# Side-chain substitutions in a minibinder against phosphoribosylaminoimidazole-succinocarboxamide synthase

The target is phosphoribosylaminoimidazole-succinocarboxamide synthase from Synechococcus sp.

Target sequence: MPFSPQELLYEGKAKRIYRTADPRVYLCQYKDDATAFNAQKRGSIAGKGEVNCTVSSHVFAYLAQQGIPNHFLAQTGPTEMQVRALHILPLEVVVRNRTAGSLCKRLGLEQGLPIQPPLVEFYYKNDALGDPLVTPDHIRLLQLATPEQVERLGSLALAINNHLQAFWRSCRLELVDFKLEFGLDEKGEILLADEISPDTCRLWDRGGSEPRVLDKDLFRFDLGDPVAGYQEVLQRVLQAVGSQFLL

Starting binder sequence: MDGETEAERQRRIRRYRVLILNLRLHIRQLRKIRRRSDDPEFYARAIAYFRAVLRENIRKLREALA

Modelled complex:
Amino acid sequence: MPFSPQELLYEGKAKRIYRTADPRVYLCQYKDDATAFNAQKRGSIAGKGEVNCTVSSHVFAYLAQQGIPNHFLAQTGPTEMQVRALHILPLEVVVRNRTAGSLCKRLGLEQGLPIQPPLVEFYYKNDALGDPLVTPDHIRLLQLATPEQVERLGSLALAINNHLQAFWRSCRLELVDFKLEFGLDEKGEILLADEISPDTCRLWDRGGSEPRVLDKDLFRFDLGDPVAGYQEVLQRVLQAVGSQFLL
Amino acid sequence: MDGETEAERQRRIRRYRVLILNLRLHIRQLRKIRRRSDDPEFYARAIAYFRAVLRENIRKLREALA
């Protein structure tokens, strides 16, 4: 079977990555494990893997339809997807539409303030260093990506932000910020990788008197029931993409 | 007998339906990518494999609904 799972290549905090019989295809298996603060906080959120796998699958399909090239091929099980094997750049690209998270502490900002135009930040994926913020000059110094690639990553991240804001708005959720990872294909073209889910997006419901958190911050800061929160995001995504008859 | 609850059965049926929906959408997208790709044989193999996965999930859904 050409895409049959083979040996484990890598086990991370949230996913296991397996080879398949085709060297250009990996299987991503999503876990219920949750970590925060550079693995200082650990736990498990029942059903998280299924939520993130299913949500990411729908988001990647939407982004492909909008012309955003990405690694996604298909969801093949409740917690499993198959993706193109890419050379992953050791960078996280963050886009922020409102002040939240580490930005607030780092710059002394109140949470929830709108950011116009959206802020783009780069982080060096290095667990030993705690994934530090880096500038384009740091990226060049460390030889993590070329200046042309950094420019492309920034423009792609902003284009993705526009499409994701529309996607999450259809779910009645505001996209506060999110993290992206990218890889290179065999021709050196940049493709979106990793996942787009409540683990990688801050998602607020602002329909009430106060914003409701429906993302991984539920786990990070014990702000409610993360199981219920993740399930609510899944339900809203399925409703928005016309999967309501399946419920 | 081994007692799957009605709630568990309904969750299992929902999982099959979500997977079937996803696979249909992704196969359609892969066909579009194949037409423009300079590696159409890779996408042909992917489509064939995911169609087999789709058929298996349709079979499982039919069994769950029986």

All structures and binding effects described here come from computation, not measurement.

## 1. Leu19Phe + Asn22Thr

The prediction for Leu19Phe + Asn22Thr is a large setback from the starting binder, which remains the template, the best design so far. In its first helix, Leu19 lies across target strand residues Gln75, Thr76 and Gly77, while Asn22 hydrogen-bonds to target His58 and Gln75. The mutant has no reliable placement. Added bulk or disrupted hydrogen bonding could be responsible.

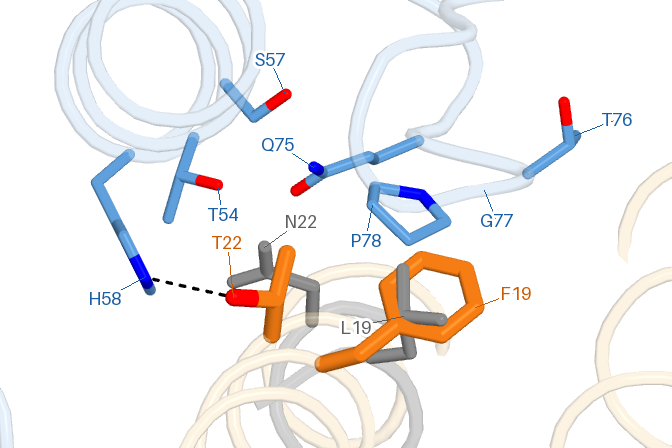
Leu19Phe + Asn22Thr near target His58, Gln75 and Thr76, with old side chains gray, new ones orange and target residues blue. Here and below, any dashes link polar atoms that lie close in one sampled model; the text goes by what most predictions agree on, which may be fewer bonds.

## 2. Asn22Ser + Lys32Leu

Predicted binding by the Asn22Ser + Lys32Leu mutant resembles that of the template, which is kept. The shorter serine retains the hydrogen bond to target His58 but loses that to Gln75, suggesting that the latter is dispensable. Binder position 32, also in the first helix, makes no lasting contact as either lysine or leucine.

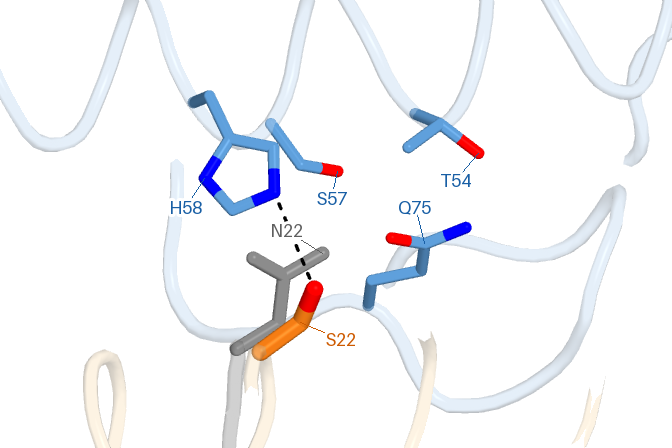
Asn22Ser beside target Thr54, Ser57, His58 and Gln75.

## 3. Arg17Phe + Asp38Glu

Following Arg17Phe + Asp38Glu, computed affinity stays near the template's, and neither substitution is adopted. Glutamate in the binder's loop preserves the salt bridge to target Lys187, so side-chain length seems unimportant there. In the first helix, Arg17 only grazes target Phe245, and phenylalanine finds no steady partner.

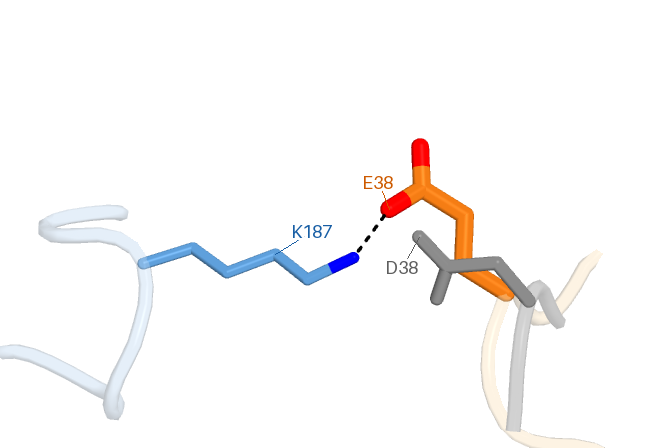
Asp38Glu beside target Lys187.

## 4. Ala46Phe

Ala46Phe amounts to a large predicted setback and is dropped. In the template's second helix, the Ala46 methyl group rests against target Phe3. The mutant cannot be placed with confidence, plausibly because a phenyl ring needs more room than this close approach allows.

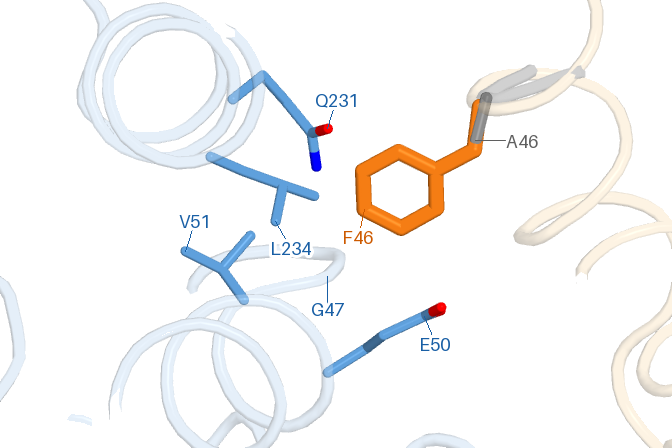
Ala46Phe, with the old binder laid onto the new pose, near target Glu50, Val51 and Leu234.

## 5. Phe50Met + Val53Gln

Modelled binding by the Phe50Met + Val53Gln mutant falls far behind that of the template. In the binder's second helix, Phe50 fills a patch formed by target Phe3, Leu73, Ala74, Thr76 and Gln82, and Val53 adjoins target Thr76. The discarded mutant has no dependable binding mode. Either removing the ring or adding a polar amide could spoil this largely nonpolar packing.

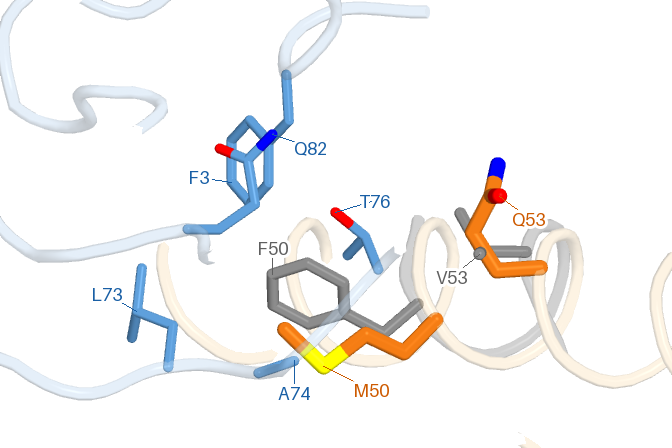
Phe50Met + Val53Gln near target Phe3, Leu73 and Thr76.

## 6. Tyr49Trp

Predicted affinity increases slightly following Tyr49Trp, and this mutant becomes the template. Tyr49, in the binder's second helix, covers target Met1, Pro2 and Phe3. The larger indole keeps these contacts, reaches target Ser4 and hydrogen-bonds to target Gln82. Its broad face and ring NH appear to suit this mixed surface.

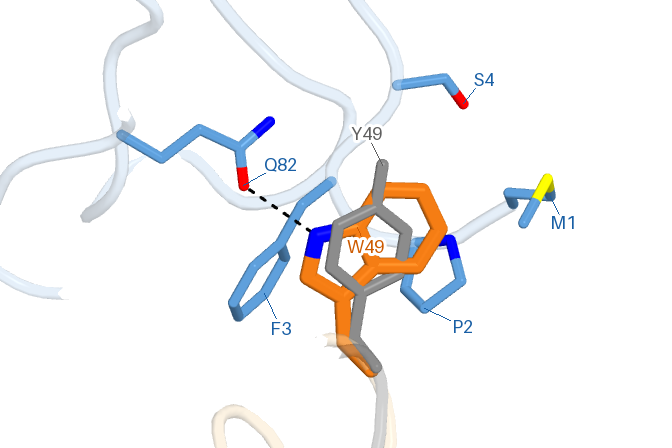
Tyr49Trp with target Met1 through Ser4 and Gln82.

## 7. Trp49Phe

The computed result for Trp49Phe is a setback, so tryptophan stays. Phenylalanine still covers target Met1, Pro2 and Phe3, but misses Ser4 and has no polar group to offer Gln82. An aromatic ring alone apparently supplies only part of what this position can contribute.

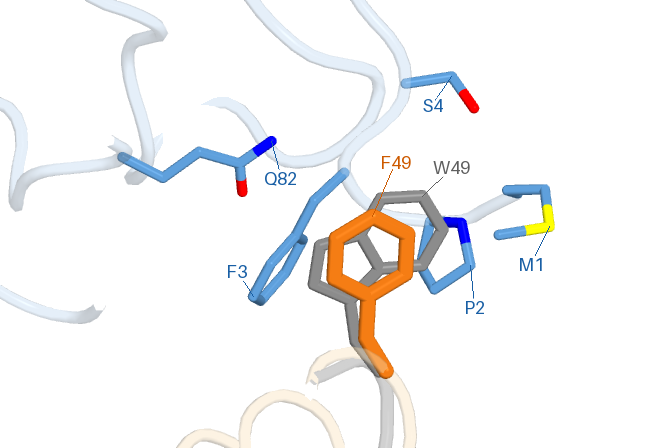
Trp49Phe with target Met1 through Ser4 and Gln82.

## 8. His26Phe

Binding by the His26Phe mutant is predicted to trail the template's by a wide margin, and the template stands. His26, in the binder's first helix, lies against target Phe72, Ala74 and Gln75 and hydrogen-bonds to the Gln75 backbone. Phenylalanine cannot form that bond, which may matter in this sequence context, but the mutant's placement is too uncertain to establish a cause.

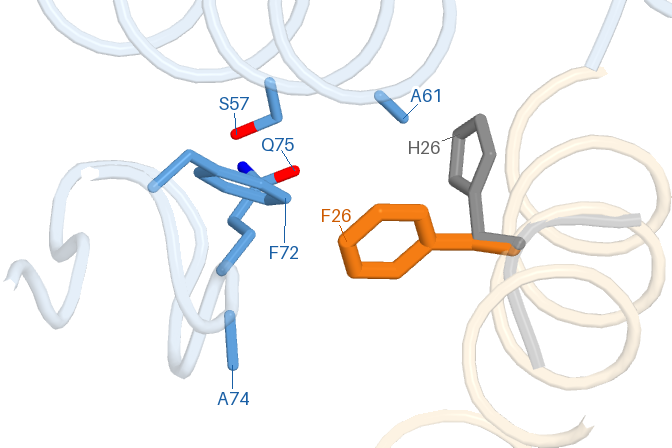
His26Phe, with the old binder laid onto the new pose, near target Phe72, Ala74 and Gln75.

## 9. Phe50Leu

Relative to the template, computed affinity decreases sharply following Phe50Leu, which is rejected. Leucine keeps contact with target Ala74 but loses Phe3, Leu73, Thr76 and Gln82, and binder Ala46 also parts from target Phe3. Hydrophobicity alone seems insufficient: the patch probably needs the reach and flat shape of the ring.

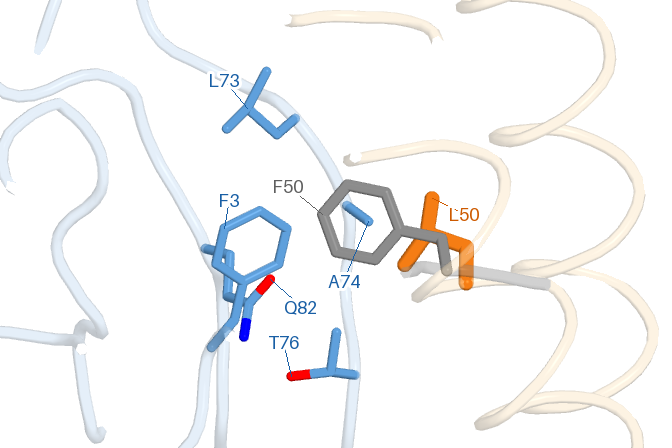
Phe50Leu among target Phe3, Leu73, Ala74, Thr76 and Gln82.

## 10. His26Phe + Ala46Phe

For His26Phe + Ala46Phe, the prediction is a large setback, leaving the template unchanged. The substitutions replace the histidine bonded to the target's Gln75 backbone and the alanine beside target Phe3. Each alone leaves the binder without a trustworthy placement, and combining them brings no rescue.

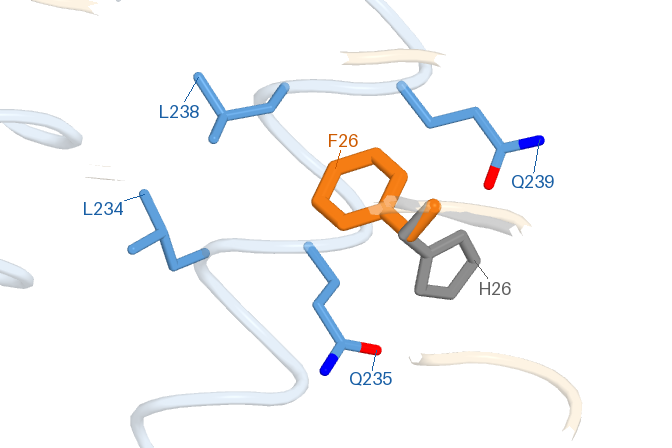
His26Phe, with the old binder laid onto the new pose, near target Leu234, Gln235 and Leu238.

## 11. Asp38Ser + Arg45Gly

Expected binding by the Asp38Ser + Arg45Gly mutant lags far behind the template's, and the pair is dropped. Serine reduces the loop's salt bridge with target Lys187 to a hydrogen bond, while glycine removes the second helix's salt bridge to target Asp22. Glycine may also loosen that helix. These effects cannot be separated here.

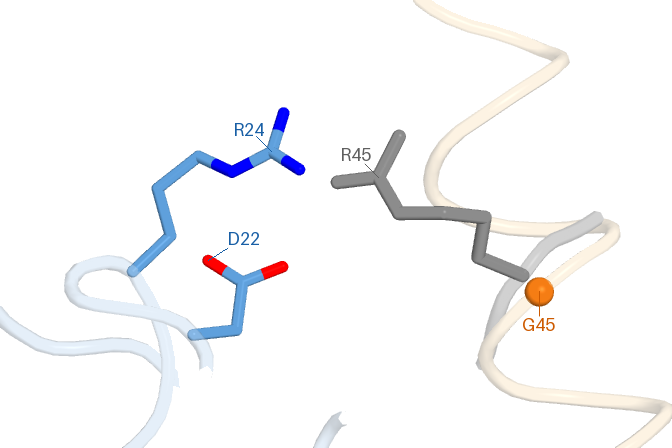
Arg45Gly beside target Asp22 and Arg24.

## 12. His26Phe + Gln29Val

Predicted affinity increases following His26Phe + Gln29Val, and both substitutions join Trp49 in the template. Binder Phe26 gives up histidine's backbone hydrogen bond but keeps target Phe72, Ala74 and Gln75 and extends to Ser57, His58 and Ala61 on a target helix. One turn along the binder, Val29 leans on target Gln65, whereas Gln29 hydrogen-bonds to the target's Ala61 backbone.

His26Phe alone fares badly on the same template, so its effect depends on its neighbor. Releasing the glutamine's bond may let the ring settle, although Gln29Val is not tested alone.

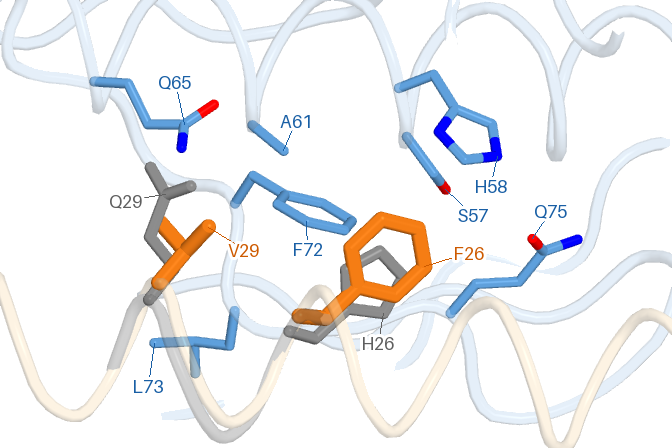
His26Phe + Gln29Val near target His58, Ala61, Gln65 and Phe72.

## 13. Leu30Ile

Leu30Ile is predicted to be a neutral change and is not retained. Leu30, in the binder's first helix, rests on target Leu73, which isoleucine only brushes. The hydrogen bond from binder Tyr43 to target Arg84 also disappears, so this region seems to tolerate some loosening.

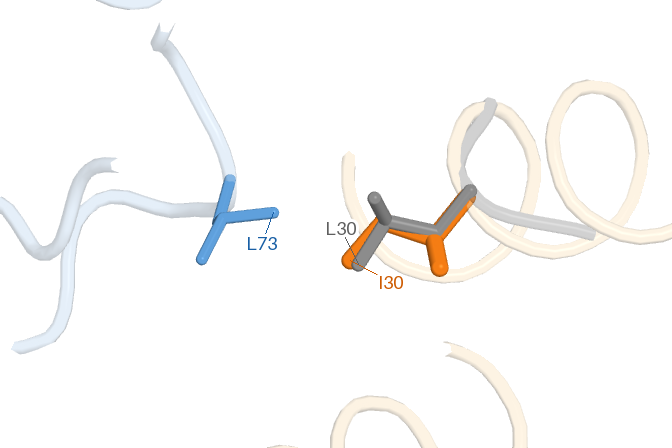
Leu30Ile beside target Leu73.

## 14. Leu19Thr

Computed binding by the Leu19Thr mutant is close to that of the template, which is kept. The smaller, more polar threonine loses leucine's contacts with target Gln75, Thr76 and Gly77. Either these contribute little, or a new contact between binder Arg17 and target Phe245 compensates.

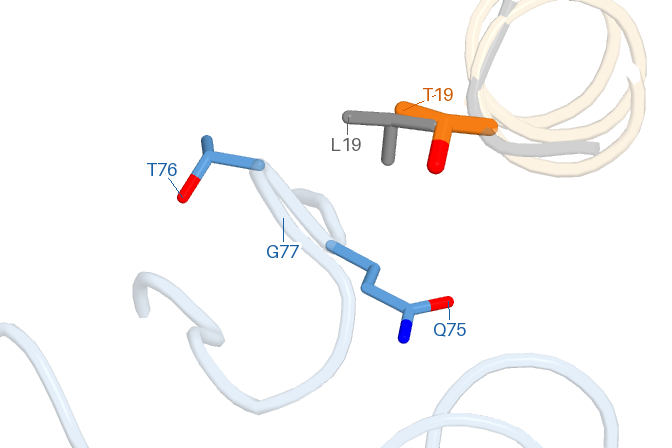
Leu19Thr beside target Gln75, Thr76 and Gly77.

## 15. Val18Arg + Ala46Phe

Modelled affinity decreases greatly following Val18Arg + Ala46Phe, so the template stands. In the first helix, position 18 exchanges target Leu247 for Leu238. Binder Phe46 reaches beyond target Phe3 to Leu73 and Ala74, which binder Phe50 already contacts, while binder Leu19 loses target Gln75 and Thr76. Given the result for Ala46Phe alone, crowding by the ring is the likelier cause.

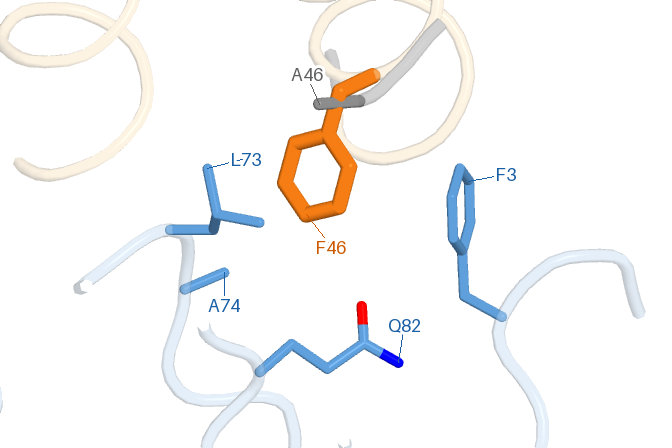
Ala46Phe among target Phe3, Leu73, Ala74 and Gln82.

## 16. Trp49Tyr + Phe50Leu

The computed verdict on Trp49Tyr + Phe50Leu is a large setback, and neither is kept. Tyrosine touches target Met1, Pro2, Phe3 and Gln82 but lacks tryptophan's hydrogen bond and its contact with target Ser4. Leucine again retains only target Ala74. The single substitutions at these positions suggest that losing Phe50 accounts for most of the cost.

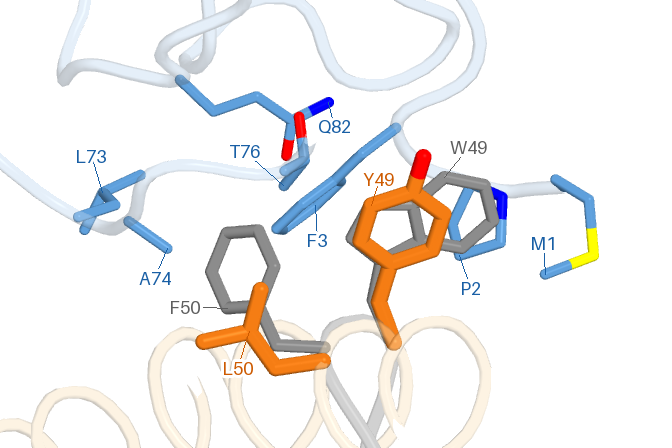
Trp49Tyr + Phe50Leu near target Phe3, Ala74 and Gln82.

## 17. Arg45Glu + Trp49Tyr

Predicted binding by the Arg45Glu + Trp49Tyr mutant roughly matches that of the template, which remains in place. Binder Arg45 pairs with target Asp22 but sits near the like charge of target Arg24. Glutamate reverses this, pairing with Arg24 while approaching Asp22, so the electrostatic balance is probably similar. Tyrosine keeps only target Met1 and Phe3, with no evident net penalty in this combination.

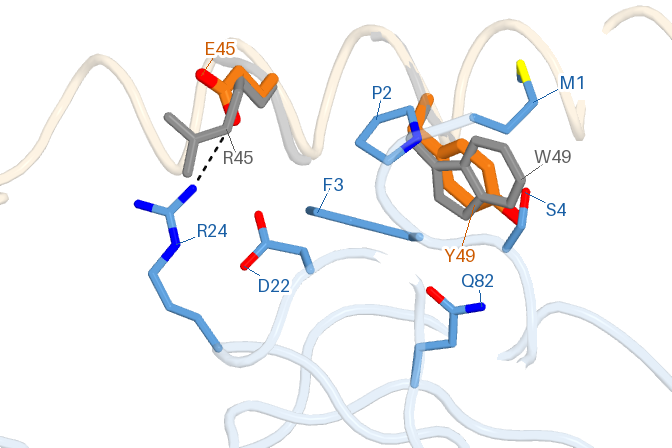
Arg45Glu + Trp49Tyr near target Phe3, Asp22, Arg24 and Gln82.

## 18. Leu30Val + Ala46Phe

Following Leu30Val + Ala46Phe, expected affinity drops far below the template's, and the pair is discarded. Valine shortens the side chain facing target Leu73, and phenylalanine enlarges the one facing target Phe3. No credible binding mode emerges, suggesting that trimming binder position 30 does not make room for a ring at 46.

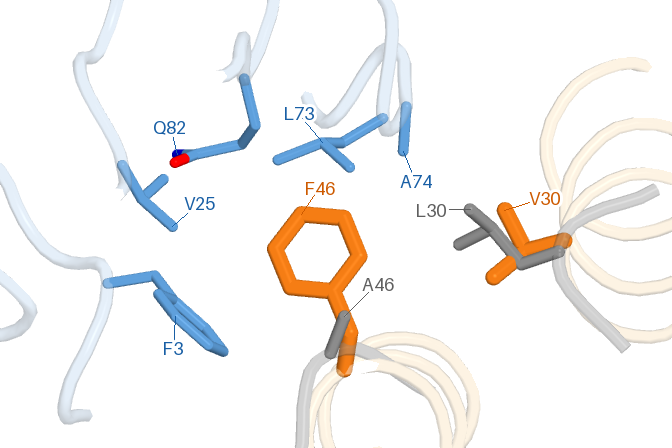
Leu30Val + Ala46Phe near target Phe3, Val25 and Leu73.

## 19. Asp2Pro + Val18Arg

Asp2Pro + Val18Arg yields a slight predicted improvement, and both substitutions enter the template. Where binder Val18 touches target Leu247, arginine lies against target Leu238 and forms a salt bridge with target Glu50, plausibly using both its aliphatic stem and its charged tip. Binder loop position 2 has no steady contact before or after. The contacts point to arginine, but a contribution from proline cannot be excluded.

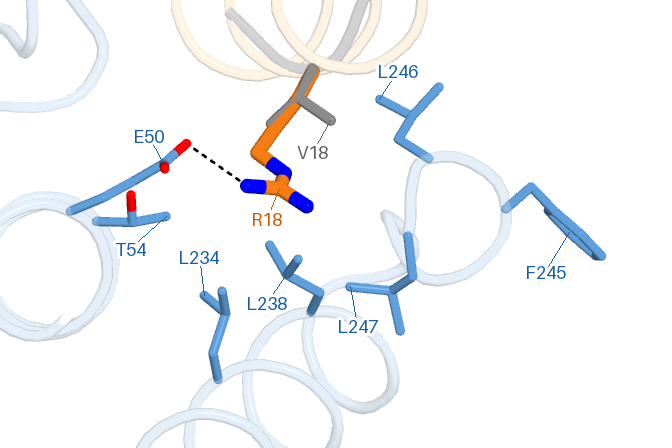
Val18Arg near target Glu50, Leu238 and Leu247.

## The resulting design

The best design overall carries Asp2Pro + Val18Arg + His26Phe + Gln29Val + Tyr49Trp. It is predicted to bind far better than the starting binder, and its interface is modelled with confidence.

Final binder sequence: MPGETEAERQRRIRRYRRLILNLRLFIRVLRKIRRRSDDPEFYARAIAWFRAVLRENIRKLREALA

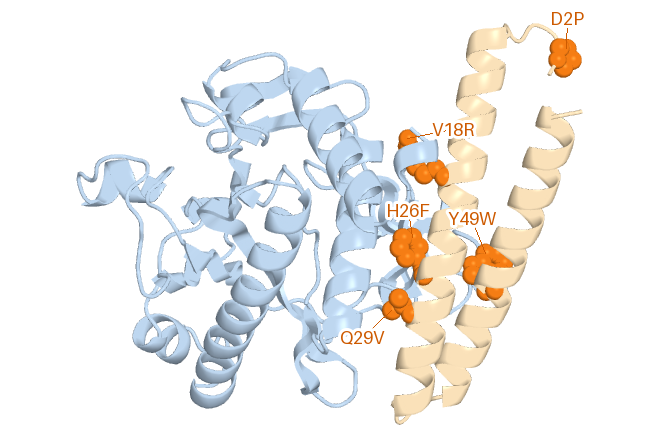
The whole final complex, with the target pale blue, the binder pale orange and side chains that differ from the start as orange spheres.

## What the target asks of a binder

The predictions favor aromatic anchors on both binder helices. Phe50 spans the patch around target Phe3 and Leu73. Trp49 covers the target's N-terminus and bonds to its Gln82, with tyrosine a near substitute. Phe26, when accompanied by Val29, bridges the target's helix around Ala61 and its segment from Phe72 to Gln75. Binder position 46 is best left small, as alanine.

Around this core, the favored design places Arg15 and Arg18 against target Glu50, a small hydrogen-bonding residue at 22 against target His58, and an acid at 38 against target Lys187. Either charge appears acceptable at binder position 45, and positions 17, 19, 30 and 32 show some latitude.

The predictions argue against phenylalanine at 46 or 49, an aliphatic replacement for Phe50, Phe26 alongside Gln29, the pair Leu19Phe + Asn22Thr, and removing the charges at 38 and 45 together.